Researcher: The target is a cold-shock protein: MANGTVKFFNQDKGFGFITPDDGGQDVFVHVSAVQGSTPLRDGQKVSYDLGQDRKTGKSKAENVRAI

The starting nanobody, numbered sequentially along its chain, is: QVQLQESGGGLVQAGGSLRLSCAASGSTVEGNIMTWYRQAPGKQREWVATMLDAEKIYYASSVEGRFTLSRDNAKNTVYLQMNSLKPEDTAVYYCNLEEGSGDYWGQGTQVTVSS

Modeller: All structures and binding effects here are predicted, and none is measured.

Researcher: True or false: with I33W+Y58W, the binder is predicted to bind less well than the parent, meaning the best design so far.

Modeller: True, it binds less well in the prediction. In the parent, I33 in CDR1 rests against target K13 and F15, and Y58 in CDR2 against target F8. The variant cannot be placed reliably, so crowding by the larger rings is only a guess.

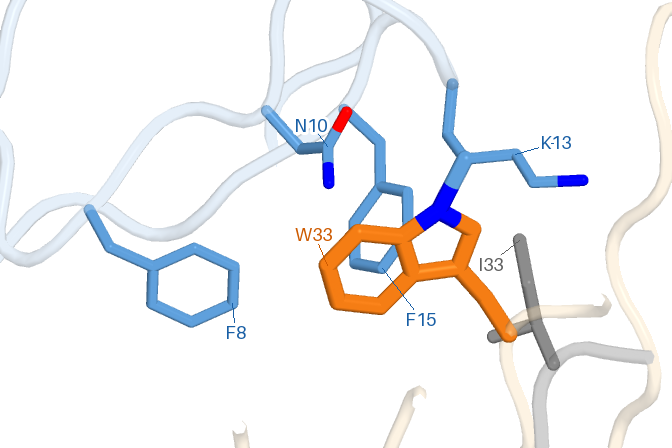
I33W is shown near target F8, N10, K13 and F15, with the old side chain gray, the new one orange and target residues blue. These views use one predicted model apiece and draw its polar contacts as dashes; the text follows the consensus of the predictions, so the two can differ.

Researcher: Is Y58W+Y59F tolerated without loss of predicted affinity?

Modeller: Yes, predicted affinity is about unchanged, and the parent stays. W58 still covers target F8, and F59 keeps the hydrogen bond to target K7, which uses the binder's backbone and needs no hydroxyl. Binder L52 gains contact with target K13, while binder R45 leaves target K58. Since W58 fits here, I33W is the likelier problem in the previous round.

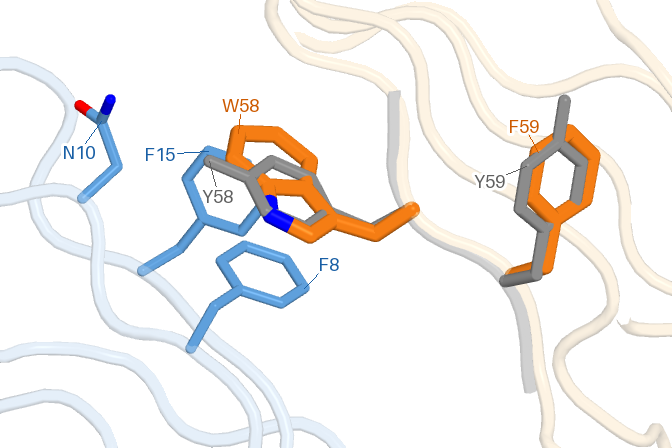
Y58W+Y59F is shown with target F8, N10 and F15.

Researcher: Does the I33E+Y58L variant outperform the parent at binding?

Modeller: No, it is predicted to underperform, and its placement is uncertain. Glutamate might seem a match for target K13, but I33 also lies against target F15, a poor neighbour for a negative charge. Losing the ring beside target F8 could matter too.

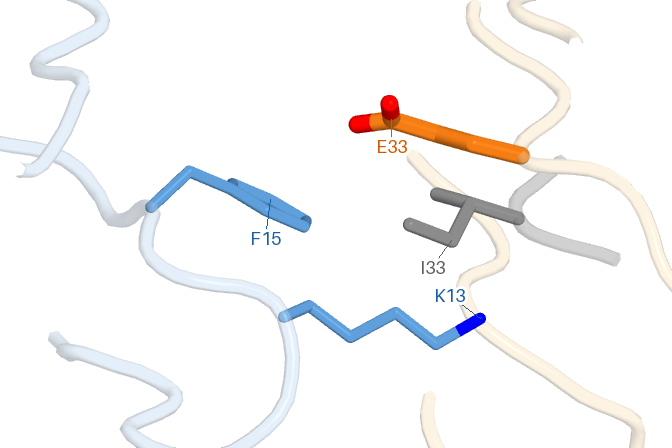
I33E is shown with target K13 and F15.

Researcher: Following Y58A+Y59D, how does binding compare with the parent's?

Modeller: Modelled binding is worse, with no dependable structure to show new contacts. Alanine removes most of the side chain that meets target F8, a plausible cost. Aspartate also replaces the tyrosine whose backbone bonds to target K7, and the two effects cannot be separated.

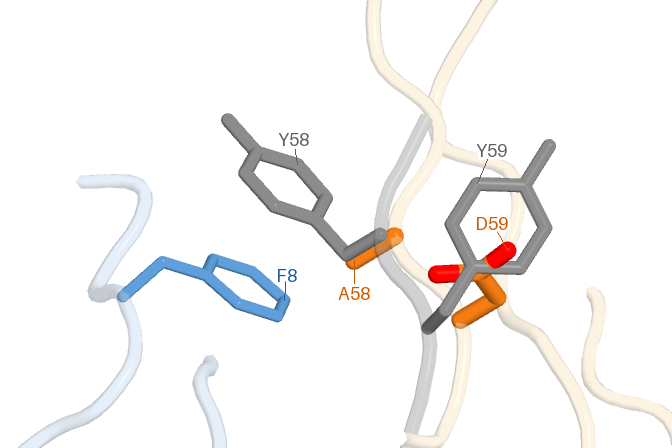
Y58A+Y59D is shown with target F8.

Researcher: Does the E55V+Y58H variant hold on to the target more tightly?

Modeller: Seemingly not; its predicted grip stays similar, so neither mutation is kept. Binder position 55 has no stable contact before or after. The smaller histidine ring takes over tyrosine's contact with target F8, apparently adequately, although binder T50 loses touch with target F15.

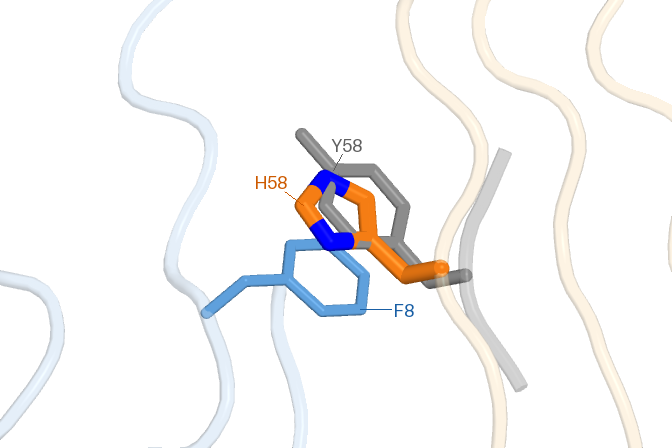
Y58H is shown with target F8.

Researcher: I would like to know how L52K+Y58R+Y59W compares with the parent in affinity.

Modeller: Its predicted affinity falls short. The parent's L52 lies against target N10 and F15, Y58 meets target F8, and Y59 bonds to target K7. The variant has no trustworthy pose. A charge replacing leucine beside an aromatic ring may be unfavorable, but any of the mutations could contribute.

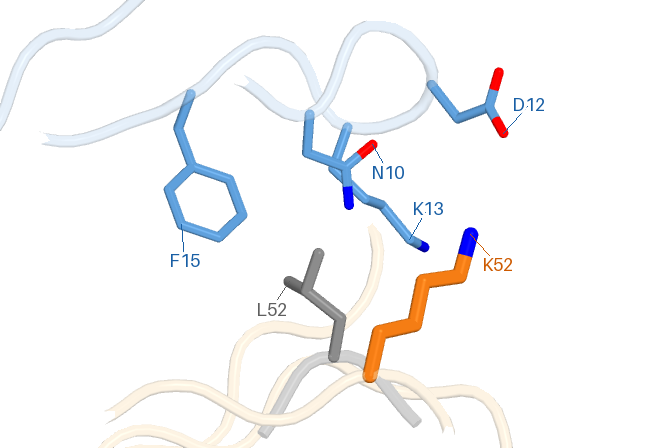
L52K is shown with target N10, D12, K13 and F15.

Researcher: True or false: with L52A+Y58K, the binder no longer binds as well as the parent.

Modeller: True, it is expected to bind less well. How it sits on the target is unresolved. Alanine probably cannot fill leucine's space against target N10 and F15, and flexible lysine offers target F8 no flat face like tyrosine's.

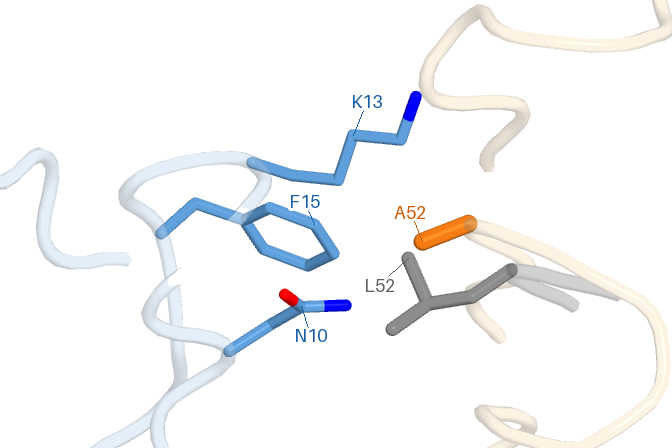
L52A is shown with target N10, K13 and F15.

Researcher: Is I33T+Y58R tolerated without loss of affinity?

Modeller: Yes, computed affinity is about the same, and the starting design remains the parent. T33, branched like isoleucine, keeps the contact with target F15 and now hydrogen-bonds to target K13. R58 lies against target F8, perhaps using its flat guanidinium group in place of a ring. Binder Y59 loses its backbone bond to target K7.

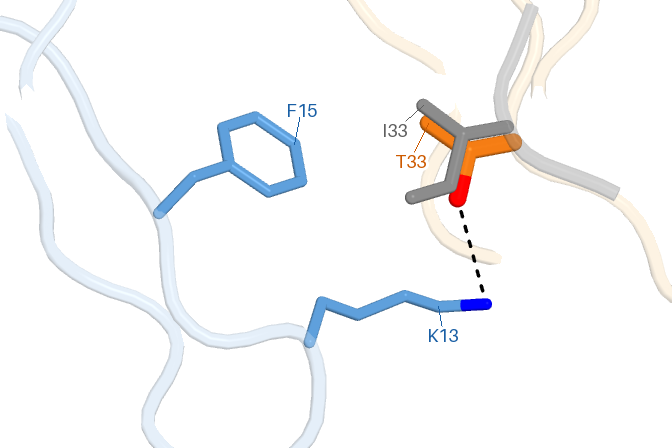
I33T is shown with target K13 and F15.

Researcher: Does I33P+L52F+Y58H outperform the parent at binding?

Modeller: Yes, by a large predicted margin, and it becomes the parent. F52 keeps leucine's contacts with target N10 and F15 and also reaches target F8 and K13. P33 still meets target K13 and F15, and H58 target F8. Binder G31 gains a backbone hydrogen bond to target K13, and binder E98 now touches target F15.

The framework gives up some contacts: R45 with target K58, the S61 backbone bond to target D26, and the E64 salt bridge to target K7. A new ring among the target's exposed phenylalanines is an appealing explanation for the gain, but F52 is not tested alone.

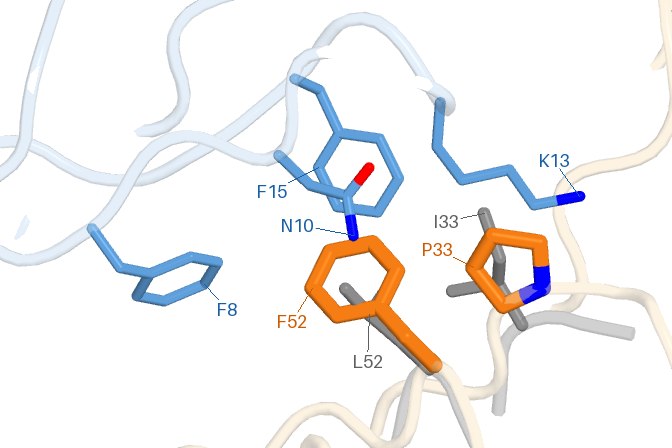
I33P+L52F is shown with target F8, N10, K13 and F15.

Researcher: Following P33V+H58Y, how does the binder compare with this parent?

Modeller: It is predicted to bind worse. Both positions keep their target partners, but the binder loses the G31 bond to target K13, along with Y37 against target F17 and T50 against target F15. Binder R45 and S61 regain target K58 and D26, respectively. Because F52 is retained, P33, H58 or both appear to contribute, with proline possibly shaping CDR1 for the G31 bond.

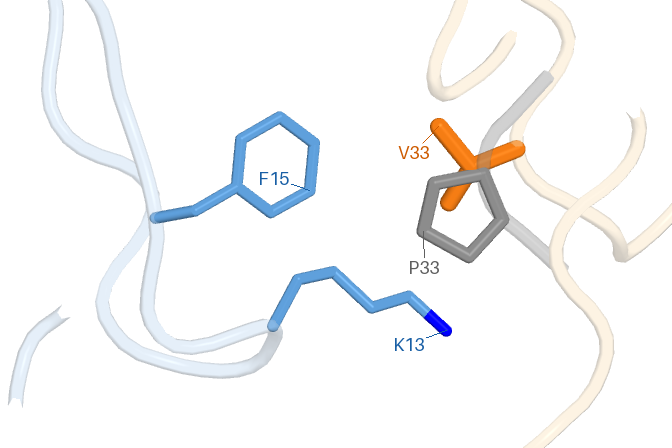
P33V is shown with target K13 and F15.

Researcher: Does T50R+K56Y+H58N hold on to the target more tightly?

Modeller: Seemingly not; its modelled grip loosens greatly. In the parent, T50 meets target F15, K56 only grazes target N10, and H58 meets target F8. No reliable arrangement emerges for the variant. A long, charged arginine may not fit where threonine does, though the other mutations could share the blame.

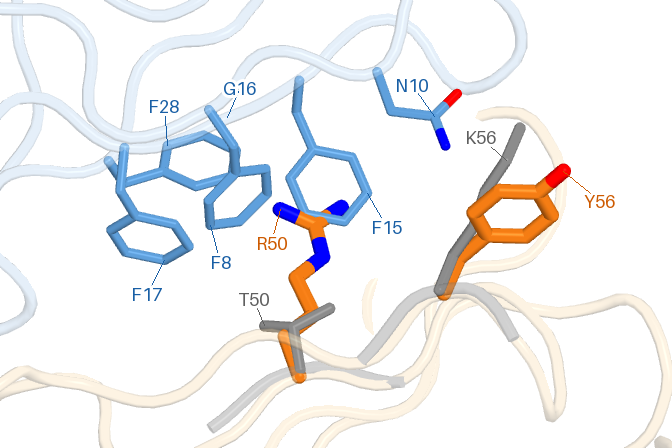
T50R+K56Y is laid onto the parent's pose near target F8, N10, F15, F17 and F28.

Researcher: How does E98M+S101D compare with the parent in affinity?

Modeller: It far outperforms the parent in predicted affinity, and both CDR3 mutations carry forward. E98 touches target F15, whereas M98 reaches both F15 and F28. A flexible, nonpolar side chain plausibly suits these rings better than a carboxylate. Binder position 101 makes no lasting contact either way, though an indirect effect remains possible. Binder R45 returns to target K58, and binder D103 comes near the similarly charged target D53.

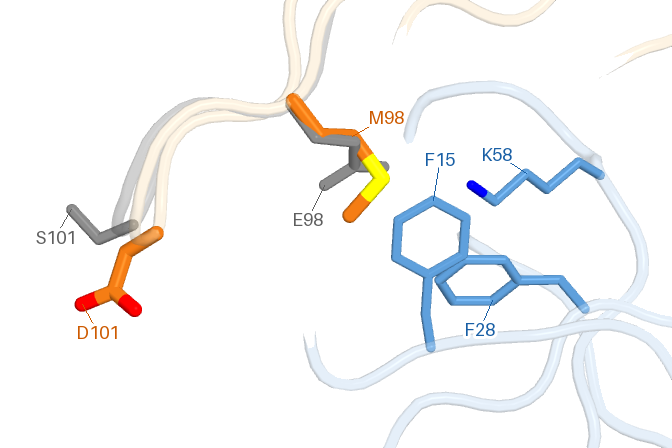
E98M+S101D is shown with target F15, F28 and K58.

Researcher: True or false: with T50Y+F52Q, the binder no longer binds as well as the parent.

Modeller: True, predicted binding is far weaker. Y50 keeps target F15, adds target F8 and hydrogen-bonds to target N10. Q52 also bonds to N10, but gives up phenylalanine's packing across target F8, N10, K13 and F15. Binder G31 loses its bond to target K13, while binder Q44 gains contacts with target Q52 and S59. The added polar bonds seem a poor exchange for the ring at 52, though bulk at 50 may also hurt.

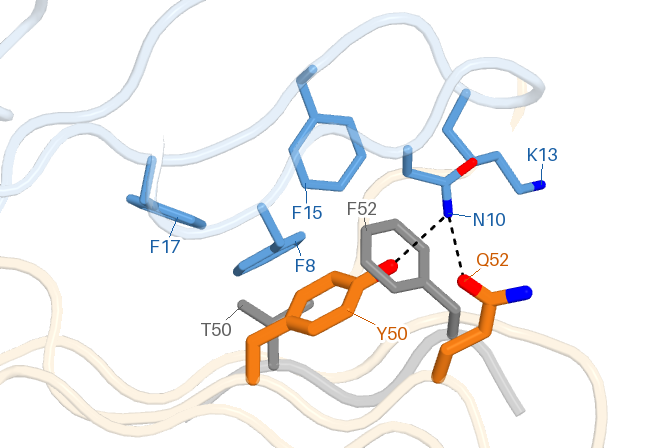
T50Y+F52Q is shown with target F8, N10, K13, F15 and F17.

Researcher: Is T50R+F52I+D103L tolerated without loss of affinity?

Modeller: No, much of the predicted affinity is lost, and the binder has no well-defined position. Leucine removes the negative charge near target D53, but isoleucine removes the ring spanning target F8 and F15, and arginine again replaces the small threonine beside target F15. Either of those last two could explain the drop.

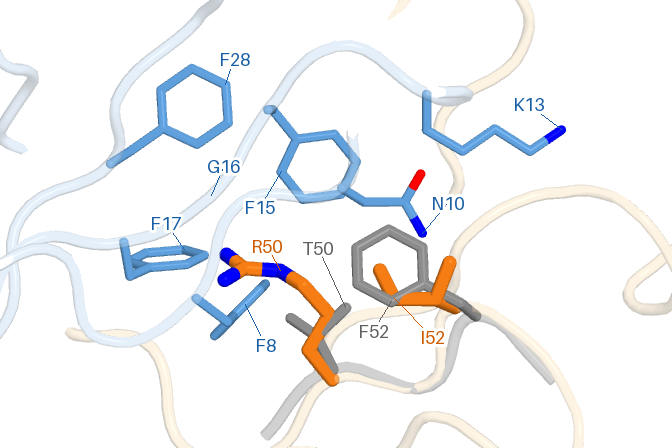
T50R+F52I is laid onto the parent's pose near target F8, N10, K13, F15, F17 and F28.

Researcher: Does Y59F+D103V outperform the parent at binding?

Modeller: No, it underperforms in the prediction. F59 only brushes target K7, without the backbone bond, and V103 sheds the charge near target D53 but finds no stable partner. Binder R45 loses target K58, while binder T50 gains target F8 and binder E64 pairs with target K7. Y59F is tolerated alongside Y58W, so the cost may come from V103 or from the changed surroundings.

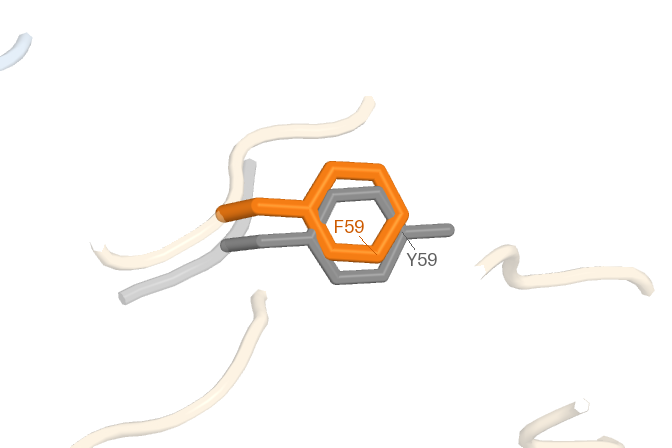
Y59F is shown with no target residue close enough to draw.

Researcher: Following G31S+Y59G, how does binding compare with the parent's?

Modeller: Computed binding is worse. S31 and G59 keep their backbone bonds to target K13 and K7, respectively, so the contacts do not explain it. Removing one glycine and adding another may alter which backbone shapes the binder prefers.

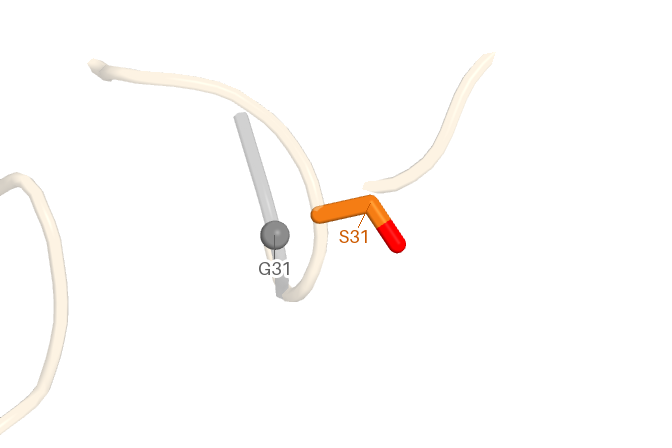
G31S is shown with no target residue close enough to draw.

Researcher: Does A54P+D103E hold on to the target more tightly?

Modeller: Seemingly yes; predicted binding improves, and this becomes the parent. E103 remains near the negative target D53 but forms a salt bridge with target K58, as binder R45 leaves that lysine. Glutamate's extra methylene probably supplies the reach. Binder position 54 has no persistent contact in either form, but proline may stiffen CDR2, so the credit cannot be assigned.

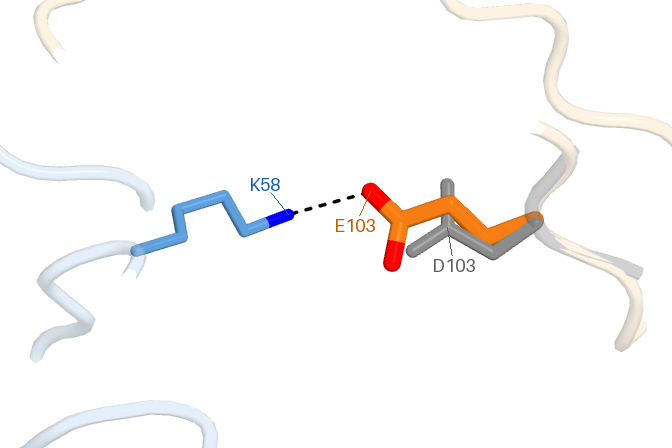
D103E is shown with target K58.

Researcher: I would like to know how G31L+T50F compares with the parent in affinity.

Modeller: It falls far short in the prediction. F50 extends from target F15 to F8 and F17, but binder F52 loses target F8 and F15, suggesting that the two rings compete for one surface. L31 only skims target K13, without glycine's backbone bond. New contacts from binder Q44 to target Q52, and from binder R45 to target G57 and K58, do not compensate.

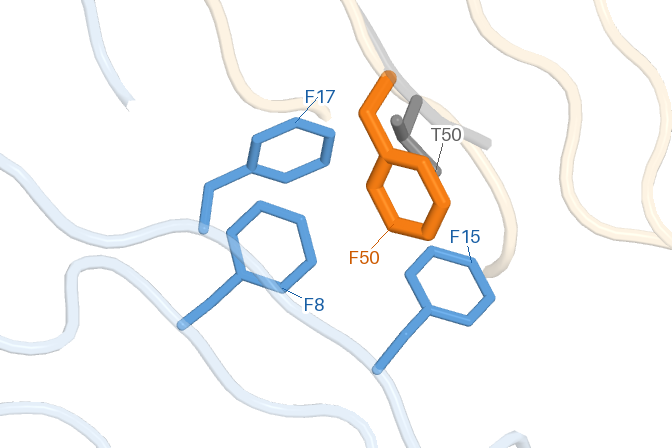
T50F is shown with target F8, F15 and F17.

Researcher: Which design is best overall?

Modeller: The one carrying I33P+L52F+A54P+Y58H+E98M+S101D+D103E. It is predicted to bind far better than the start, with a confidently modelled interface.

Its sequence is: QVQLQESGGGLVQAGGSLRLSCAASGSTVEGNPMTWYRQAPGKQREWVATMFDPEKIHYASSVEGRFTLSRDNAKNTVYLQMNSLKPEDTAVYYCNLMEGDGEYWGQGTQVTVSS

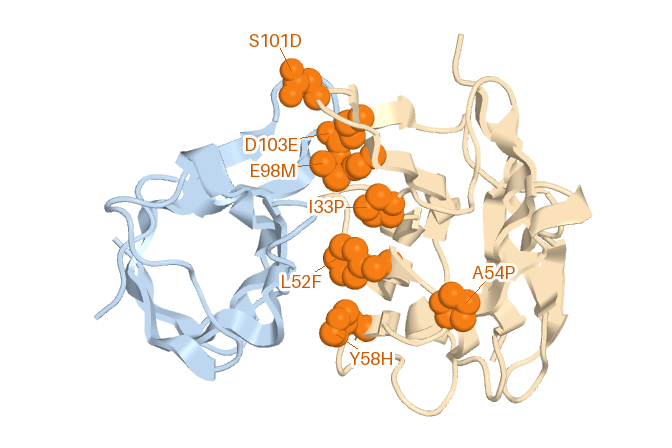
The final complex shows the target in pale blue, the binder in pale orange and the side chains that differ from the start as orange spheres.

Researcher: What does this target want from a binder?

Modeller: The predictions favor nonpolar cover for its exposed phenylalanines: binder F52 over target F8 and F15, M98 over target F15 and F28, and compact P33 against target K13 and F15. Binder position 58 seems to want a flat group against target F8, with histidine in the best design. Framework W47 covers target F8 and F17, though no round varies it.

Around that patch, they favor polar partners for the target's lysines: backbone bonds from binder G31 to target K13 and from binder Y59 to target K7, and a glutamate at 103 long enough to reach target K58.

They disfavor bulky replacements for binder T50, small or polar residues at 52, tryptophan or glutamate at 33, and replacing G31. Since the mutations come in combinations, these preferences are inferences. Extra contacts do not ensure better predicted binding, particularly when F52 loses its place on the target's rings.